# Side-chain substitutions in a helical minibinder against serine acetyltransferase

Target, bacterial serine acetyltransferase (possibly a single domain): MLTIYRIAHLLARARIPLLPRLLYMFNRIVFSIVLPPTSIVGRDVLFGYSGLGIVVHARCKIGDRVNIGPHVTLGGRAGLSGVPEIGDDVLIGSGAKILGPVRIGNGARIGANAVVLQDVPAGATAVGIPARVRGGQAGRVPSTDGLDSSTQVDNEVSDLN

Starting binder, 90 residues: SDADDMKKFMRLMMEMMKLGAEYRALMEQLMAADEQYAASSSKKLRRRLRRRIRRLRRRIRRLYRKIKRVFIRIMRQILRMVRRIIRRRQ

Computed backbone of the complex, before any changes:
Amino acid sequence: MLTIYRIAHLLARARIPLLPRLLYMFNRIVFSIVLPPTSIVGRDVLFGYSGLGIVVHARCKIGDRVNIGPHVTLGGRAGLSGVPEIGDDVLIGSGAKILGPVRIGNGARIGANAVVLQDVPAGATAVGIPARVRGGQAGRVPSTDGLDSSTQVDNEVSDLN
Amino acid sequence: SDADDMKKFMRLMMEMMKLGAEYRALMEQLMAADEQYAASSSKKLRRRLRRRIRRLRRRIRRLYRKIKRVFIRIMRQILRMVRRIIRRRQ
Repeated sequence: MLTIYRIAHLLARARIPLLPRLLYMFNRIVFSIVLPPTSIVGRDVLFGYSGLGIVVHARCKIGDRVNIGPHVTLGGRAGLSGVPEIGDDVLIGSGAKILGPVRIGNGARIGANAVVLQDVPAGATAVGIPARVRGGQAGRVPSTDGLDSSTQVDNEVSDLN
Repeated sequence: SDADDMKKFMRLMMEMMKLGAEYRALMEQLMAADEQYAASSSKKLRRRLRRRIRRLRRRIRRLYRKIKRVFIRIMRQILRMVRRIIRRRQ
């Protein structure tokens, strides 16, 4: 699958008509991947399960060493003109949707089935629908949610022990 | 003849579509089996799933080799048909 895209990409850059489209259609028919020849895909990128159900917008840019799970969409967003730009060393979980003019920083991790509508800083994690970004510290606010055990733990007044 | 060439081309395209559907179905099964394995804590179930995953991967490899062979035959058939058109223009 990826080799066929690489050939189609080079041929499209050489402005050879028809053959890039045929190779693109072959990938769609056999592997069920939408990977346009005009998209930019870096080195050592892994498309999970031969790219099953993955959709990449024609203008998307994907960096090096990116791992993309099945059924991931890198697409536009209604009313916005930009498309996703994916950095290096990014992990994108199965079924994630990354939509609109967003930048995914190097080393970021996107949770399975997350819907990402905002930039994700380098090294950060985005999960949920809509995705919330956790940049090592953004999701660590235990005191604001201290309900889990804290009532049981008025016990922190632990005078008890 | 032109009719024979078109019949052979259509037959090859139909075979490719059939093989592609089989390939995608096996990939869906592999993905589901991988998910079950990741979610399982039972050693018995994990062992069963590992065997299933290995069998699926072997079937997928065999099918992909067949897909490559049919793809090459399609390309050869296209080239043959194009050469025939070019010869007529001479």

The site on the target combines a hydrophobic helical surface, including Phe26, Ile29, Val30 and Phe31, with loops bearing Ser32, Tyr49, Ser50, Leu52, Pro70 and His71. The starting binder runs its first helix across both regions, while its second helix meets the hydrophobic surface. All structures are models, and every statement about binding rests on a computed assessment of the interface, not on measurement. Each candidate is compared with the parent sequence, the best design up to that point.

## I67F

Ile67, in the binder's second helix, rests against target Val30. Replacing it with phenylalanine is predicted to diminish binding, and the candidate has no reliable modelled placement. The rigid ring may need more room than the space beside Val30 offers.

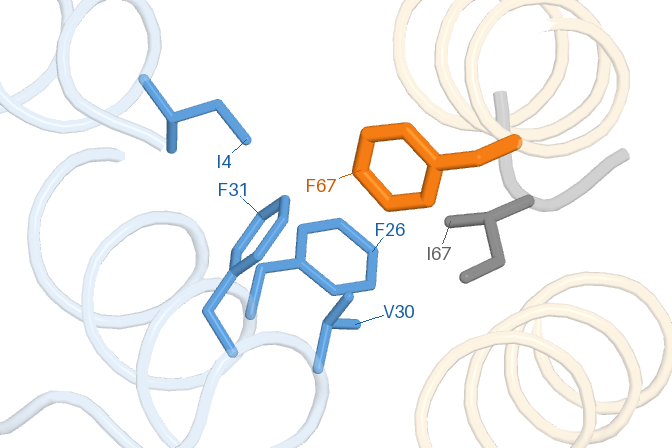
I67F near target Ile4, Phe26, Val30 and Phe31, with the old side chain gray, the new one orange and target residues blue. These views use one predicted model apiece and draw its polar contacts as dashes; the discussion ignores those that don't recur across predictions.

## L30M/F71Y

Binder Leu30, in the first helix, contacts target Tyr49, and Phe71, in the second, contacts target Phe26. With methionine and tyrosine in their places, predicted binding is weaker and the docking becomes uncertain. A more flexible chain at 30 or a hydroxyl in nonpolar surroundings at 71 could be responsible; the pair does not distinguish them.

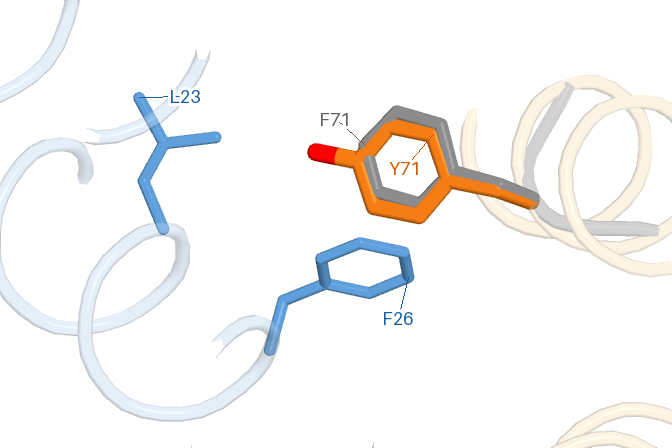
F71Y near target Leu23 and Phe26, with the candidate superimposed on the parent's pose.

## M27F

Met27, in the binder's first helix, lies against target Tyr49. Phenylalanine here makes predicted affinity much lower, leaving no dependable model of the complex. A broad ring probably cannot follow the path of a slender, flexible chain beside this loop.

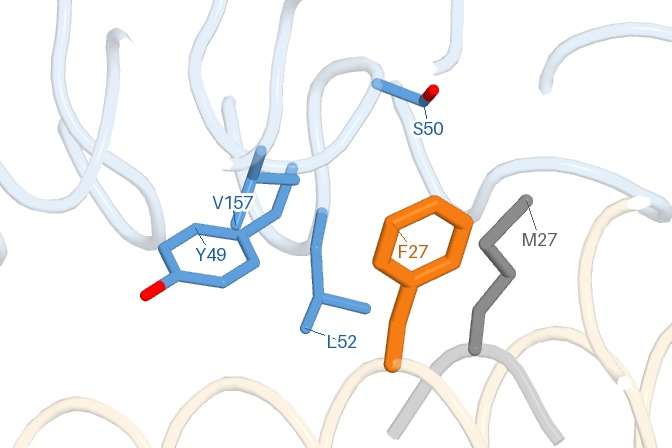
M27F with target Tyr49, Ser50, Leu52 and Val157.

## V82I

Val82, late in the binder's second helix, has no persistent contact with the target. Predicted binding is essentially unchanged with isoleucine, which also stays clear of the interface. The parent sequence is retained.

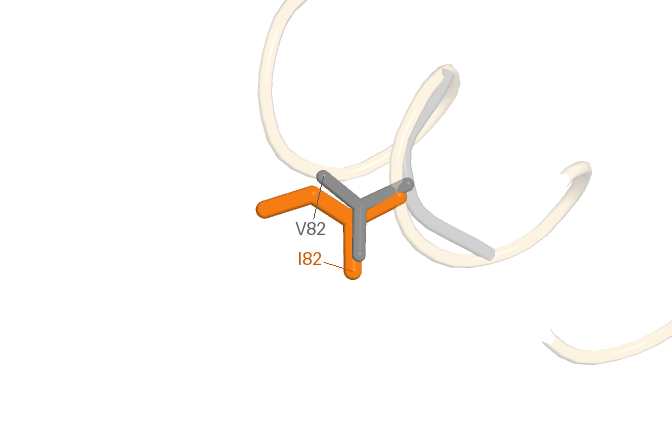
V82I, with the parent superimposed on the candidate's pose and no target residue near enough to draw.

## Y23F/M31L

Both positions are in the binder's first helix. Tyr23 contacts target Phe31 and Ser50 and hydrogen-bonds to the latter, while Met31 touches Tyr49, Pro70 and His71. Together, the substitutions are predicted to boost binding, and the candidate becomes the parent sequence.

Phe23 keeps the contact with Phe31 but gives up Ser50, and Leu31 keeps Tyr49 and Pro70 but releases His71. Nearby, binder Glu28 gains a hydrogen bond to His71, and Met27 reaches target Leu52. The helix may settle better against the loops, although neither substitution can be credited alone. The hydrogen bond from Tyr23 appears dispensable in this combination.

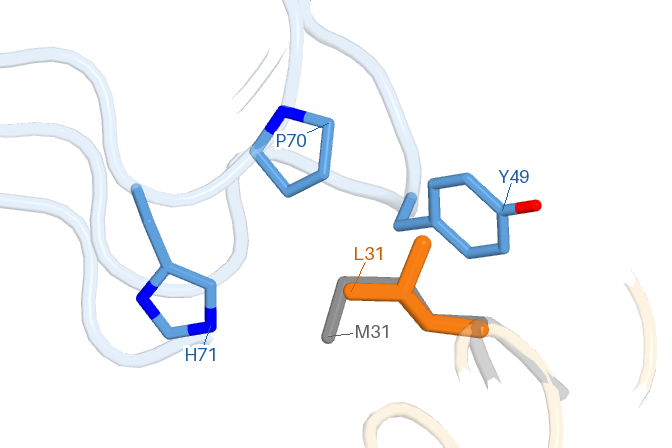
M31L with target Tyr49, Pro70 and His71.

## Y64D/F71L

In the binder's second helix, Tyr64 sits against target Phe31 and Phe71 against Phe26. Exchanging these rings for aspartate and leucine lowers predicted affinity. Leu71 still reaches Phe26, but Asp64 makes no lasting target contact. Both substitutions remove aromatic surface from a hydrophobic patch, so either may contribute.

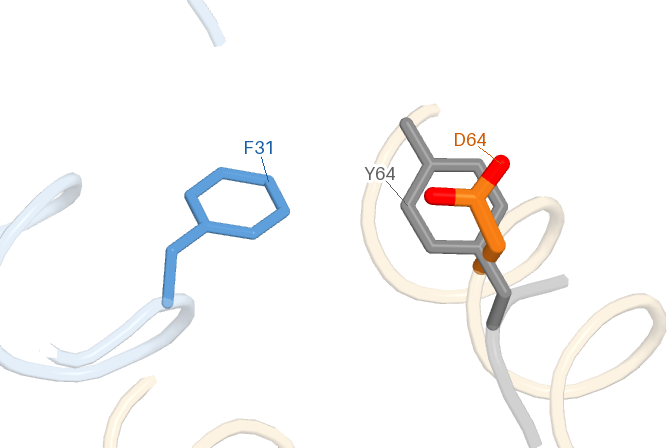
Y64D beside target Phe31.

## F23Y/M27Y

Binder Phe23 contacts target Phe31, and Met27 contacts Tyr49 and Leu52. With tyrosine at both positions, predicted binding is far weaker, and the binder cannot be positioned with confidence. Tyr23 was accommodated in the starting design, so suspicion falls mainly on the ring at 27, in keeping with M27F.

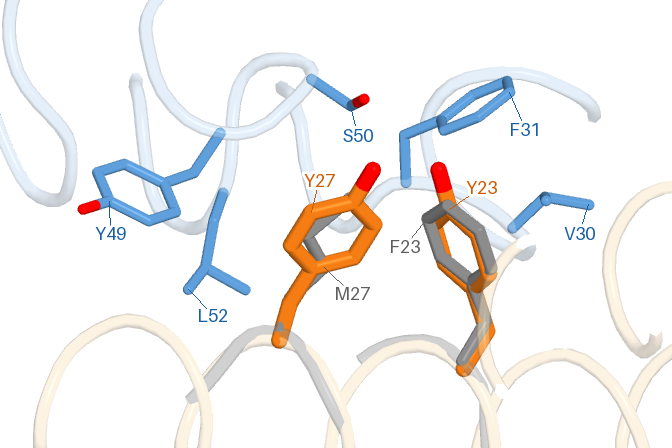
F23Y/M27Y near target Val30, Phe31, Tyr49, Ser50 and Leu52, with the candidate overlaid on the parent's pose.

## L79I

Leu79, in the binder's second helix, does not consistently touch the target. Its isomer isoleucine leaves predicted affinity about the same and likewise forms no stable contact. Moving a branch point away from the interface seems to matter little, and the substitution is not carried forward.

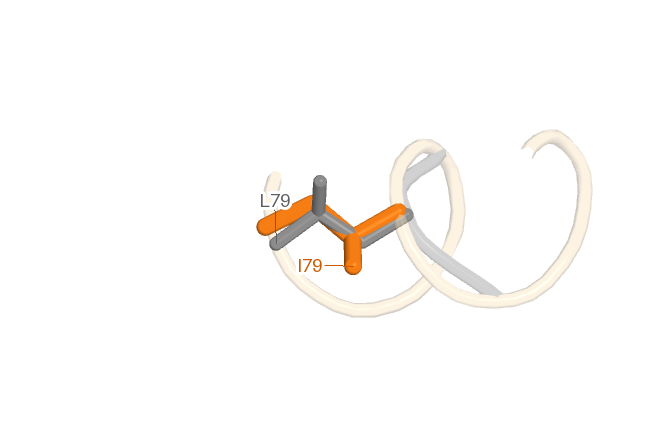
L79I, with the parent overlaid on the candidate's pose and no target residue within drawing range.

## G20K

Gly20, in the binder's first helix, only grazes target Ile29 and Val30. Lysine is predicted to diminish binding sharply, and no trustworthy arrangement of the complex emerges. Glycine probably lets the helix approach closely, whereas lysine would force a long, charged chain against nonpolar residues. Sparse contact does not necessarily mean spare room.

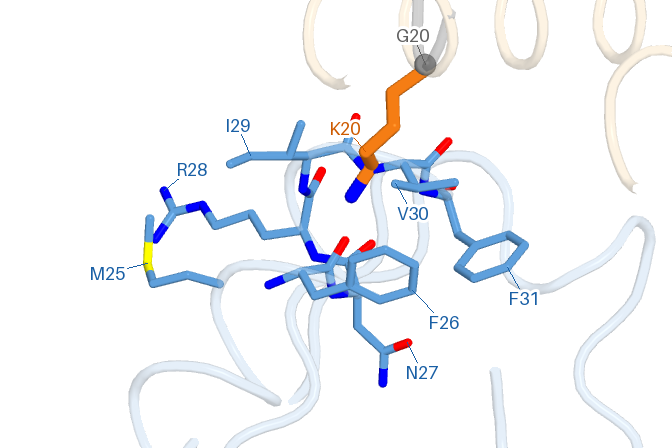
G20K beside target Met25 through Phe31, with the candidate placed on the parent's pose.

## E28D/D34E

These substitutions shorten one acidic side chain in the binder's first helix and lengthen another. Glu28 contacts target Leu52 and hydrogen-bonds to His71; Asp34 lies against Tyr49 and hydrogen-bonds to it. Predicted binding is weaker for the pair. Glu34 preserves both interactions with Tyr49, but Asp28 loses the hydrogen bond and only brushes Leu52 and His71. Insufficient reach at 28 is the likelier cause, though it is not tested alone.

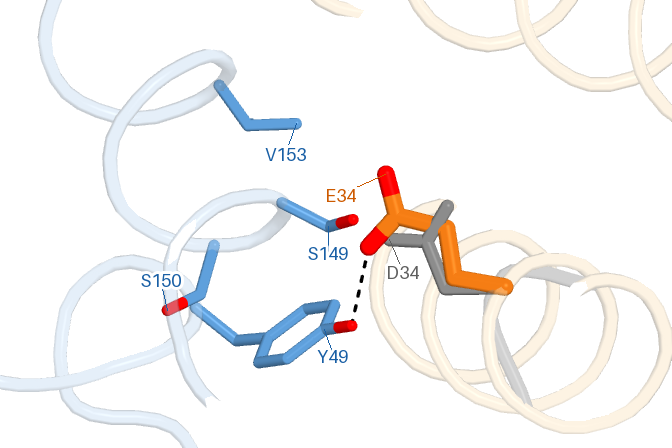
D34E with target Tyr49, Ser149, Ser150 and Val153, the parent being superimposed on the candidate's pose.

## D34T

Binder Asp34, with its hydrogen bond and packing to target Tyr49, is now replaced on its own by threonine. Predicted affinity is lower. Thr34 still hydrogen-bonds to Tyr49, but its packing shifts to target Val153. Keeping a hydrogen bond is apparently not enough, and the carboxylate or its fit against the tyrosine may matter.

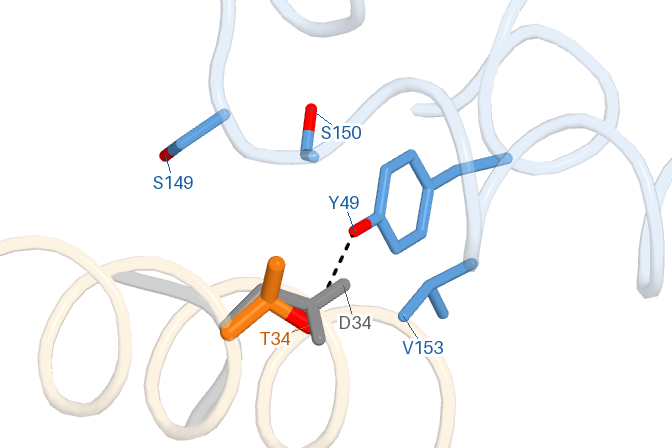
D34T with target Tyr49, Ser149, Ser150 and Val153, the parent being overlaid on the candidate's pose.

## F71V

Binder Phe71, which contacts target Phe26, is changed to the smaller, branched valine. The substitution is predicted to diminish binding. Val71 still touches Phe26, and new contacts appear elsewhere: binder Arg57 meets and hydrogen-bonds to target Ser149, and Lys68 meets Leu160. These additions seemingly fail to compensate for the ring, which can cover more hydrophobic surface.

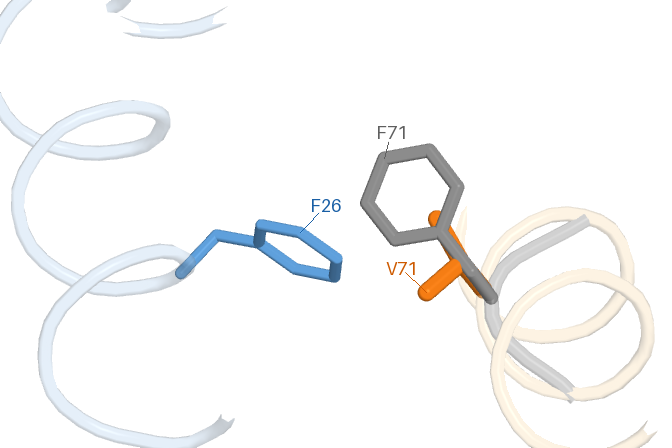
F71V beside target Phe26, with the parent placed on the candidate's pose.

## M16W/R24V

In the binder's first helix, Met16 rests on target Phe26 and Val30, while Arg24 contacts Phe31 and Ser32 and hydrogen-bonds to the backbone of Ile29. Tryptophan and valine at these positions give much weaker predicted binding, with no well-defined docking. Tryptophan may crowd the target helix, and valine cannot supply arginine's hydrogen bond, but their effects are not separable.

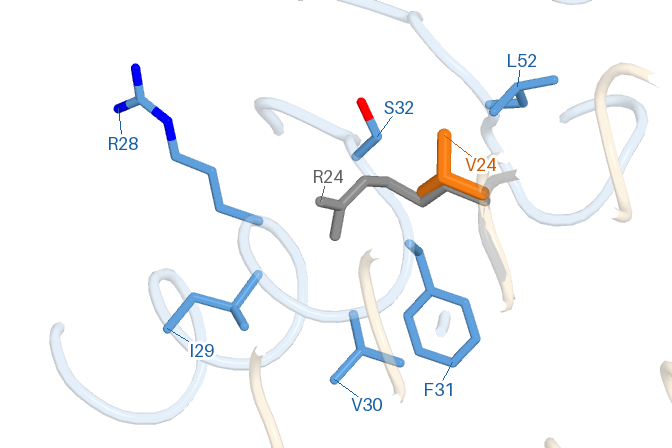
R24V near target Arg28 through Ser32 and Leu52, with the candidate superimposed on the parent's pose.

## M16A

Binder Met16, against target Phe26 and Val30, is cut back to alanine. Predicted affinity is much higher, and this candidate becomes the parent sequence.

Ala16 itself makes only glancing contact with those residues. However, binder Met17 now reaches target Ile29, Phe71 reaches Ile4, and Ile74 reaches Phe26. Methionine may have acted as a spacer whose removal lets both helices seat more closely. That reading also fits the result for the candidate carrying Trp16.

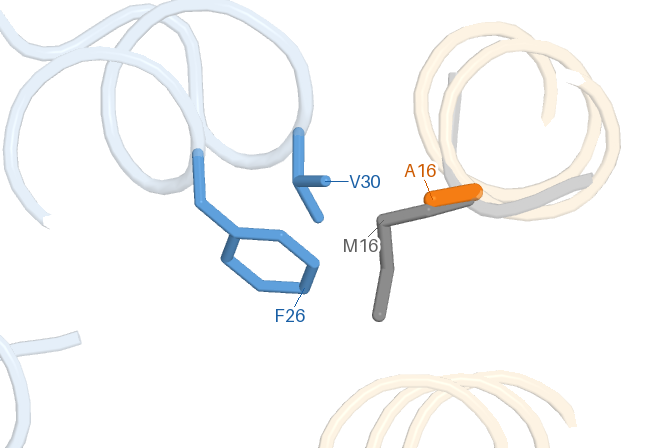
M16A with target Phe26 and Val30, the parent being superimposed on the candidate's pose.

## K68V/F71L

In the binder's second helix, Lys68 has no sustained target contact, whereas Phe71 now touches Ile4, Leu23 and Phe26. With valine and leucine, respectively, predicted binding is weaker. Val68 just skims target Asn161, and Leu71 retains Ile4 and Phe26 but loses Leu23. Reduced reach at 71 would agree with F71V, although a contribution from Val68 cannot be excluded.

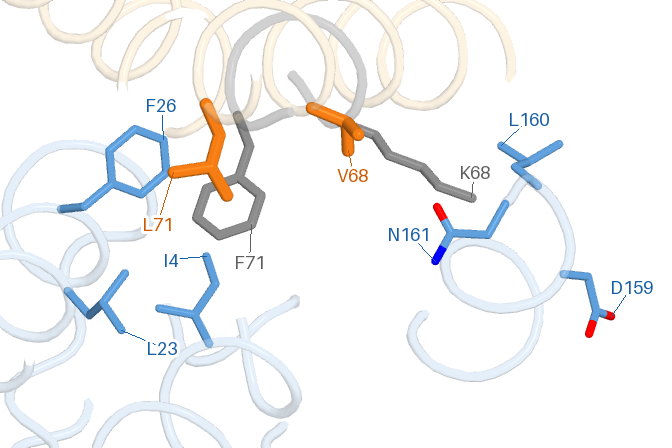
K68V/F71L with target Ile4, Leu23, Phe26, Asp159, Leu160 and Asn161.

## A16E

Binder Ala16, lightly touching target Phe26 and Val30, is replaced by glutamate. Predicted affinity falls steeply, and the binder's placement becomes unreliable. Glutamate restores bulk and would also bring a charge into nonpolar surroundings, where shedding its water is costly.

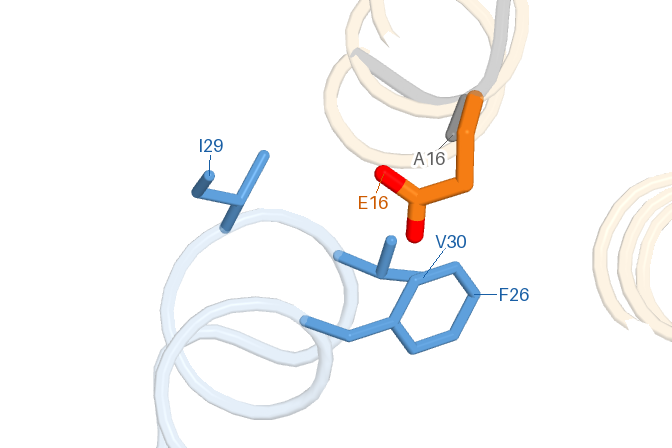
A16E near target Phe26, Ile29 and Val30, with the candidate overlaid on the parent's pose.

## R24D/M27V

Binder Arg24 hydrogen-bonds to the backbone of target Ile29 and contacts Val30, Phe31 and Ser32; Met27 contacts Tyr49 and Leu52. Substituting aspartate and valine is predicted to diminish binding greatly, and the model yields no convincing complex. Aspartate cannot donate a hydrogen bond to a backbone carbonyl, and valine is short and branched close to the main chain. Either could account for the loss.

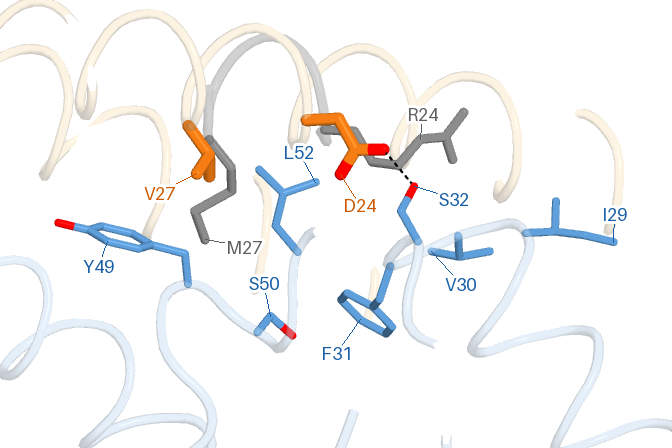
R24D/M27V with target Ile29 through Ser32, Tyr49, Ser50 and Leu52.

## M27R

Binder Met27, between target Tyr49 and Leu52, is changed to arginine. Predicted binding is stronger, and the substitution is carried forward.

Arg27 hydrogen-bonds to the backbones of target Phe31, Tyr49 and Ser50, as well as to Ser32, and lies against Phe31 and Leu52. Binder Tyr64 gains a hydrogen bond to target Asn161, while Arg24 gives up its bond to Ile29 and its contacts with Val30 and Phe31. Arginine is unbranched near the main chain and flexible, like methionine, but ends in a group that can donate hydrogen bonds in several directions. This probably suits a narrow opening lined with backbone oxygens, which phenylalanine, tyrosine and valine would fit poorly.

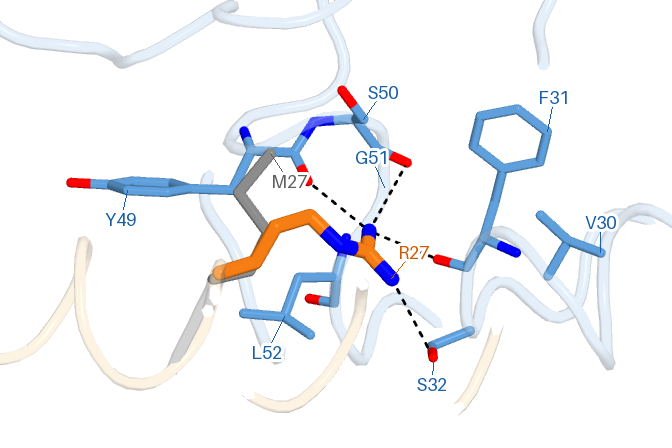
M27R with target Val30, Phe31, Ser32, Tyr49, Ser50, Gly51 and Leu52.

## The resulting design

The best design overall carries M16A/Y23F/M27R/M31L. Its predicted binding is much stronger than that of the starting binder, and its interface is modelled with confidence.

Final binder: SDADDMKKFMRLMMEAMKLGAEFRALREQLLAADEQYAASSSKKLRRRLRRRIRRLRRRIRRLYRKIKRVFIRIMRQILRMVRRIIRRRQ

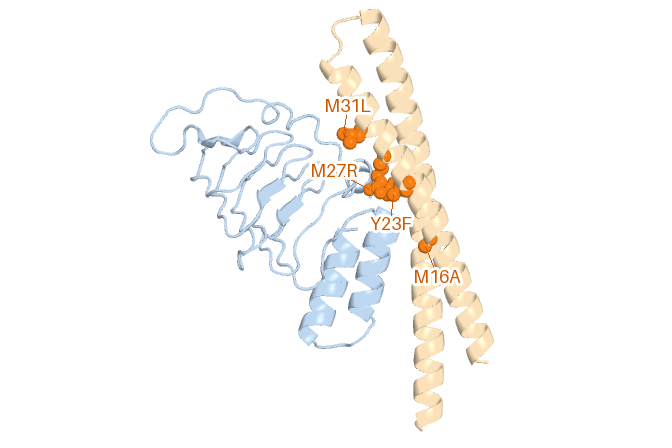
The final complex, with the target pale blue, the binder pale orange and side chains that differ from the start shown as orange spheres.

## What the predictions favor at this site

Against the target's hydrophobic helical surface, the predictions favor a close approach, with alanine at binder position 16 and glycine at 20. Larger nonpolar side chains surround this region: Met17 on target Ile29, Phe23 and Tyr64 on Phe31, Ile67 on Val30, Ile74 on Phe26 and Met75 on Leu23. Binder Phe71 spans target Ile4, Leu23 and Phe26, and every candidate that replaces it has lower predicted affinity.

At the loops, the predictions favor long, well-placed polar groups. Binder Arg27 engages the target backbone, Glu28 reaches His71, and Asp34 bonds to Tyr49, with Leu30 and Leu31 packed against that tyrosine. Binder Arg57 adds a salt bridge to target Glu156, though its value is untested.

The models argue against bulk or charge at binder positions 16 and 20, rings at 27 and 67, a smaller side chain at 71, and threonine at 34. With less certainty, because they appear only in pairs, they also disfavor short replacements at 24, 27, 28 and 64. Conservative substitutions at 79 and 82, away from the interface, offer no predicted benefit.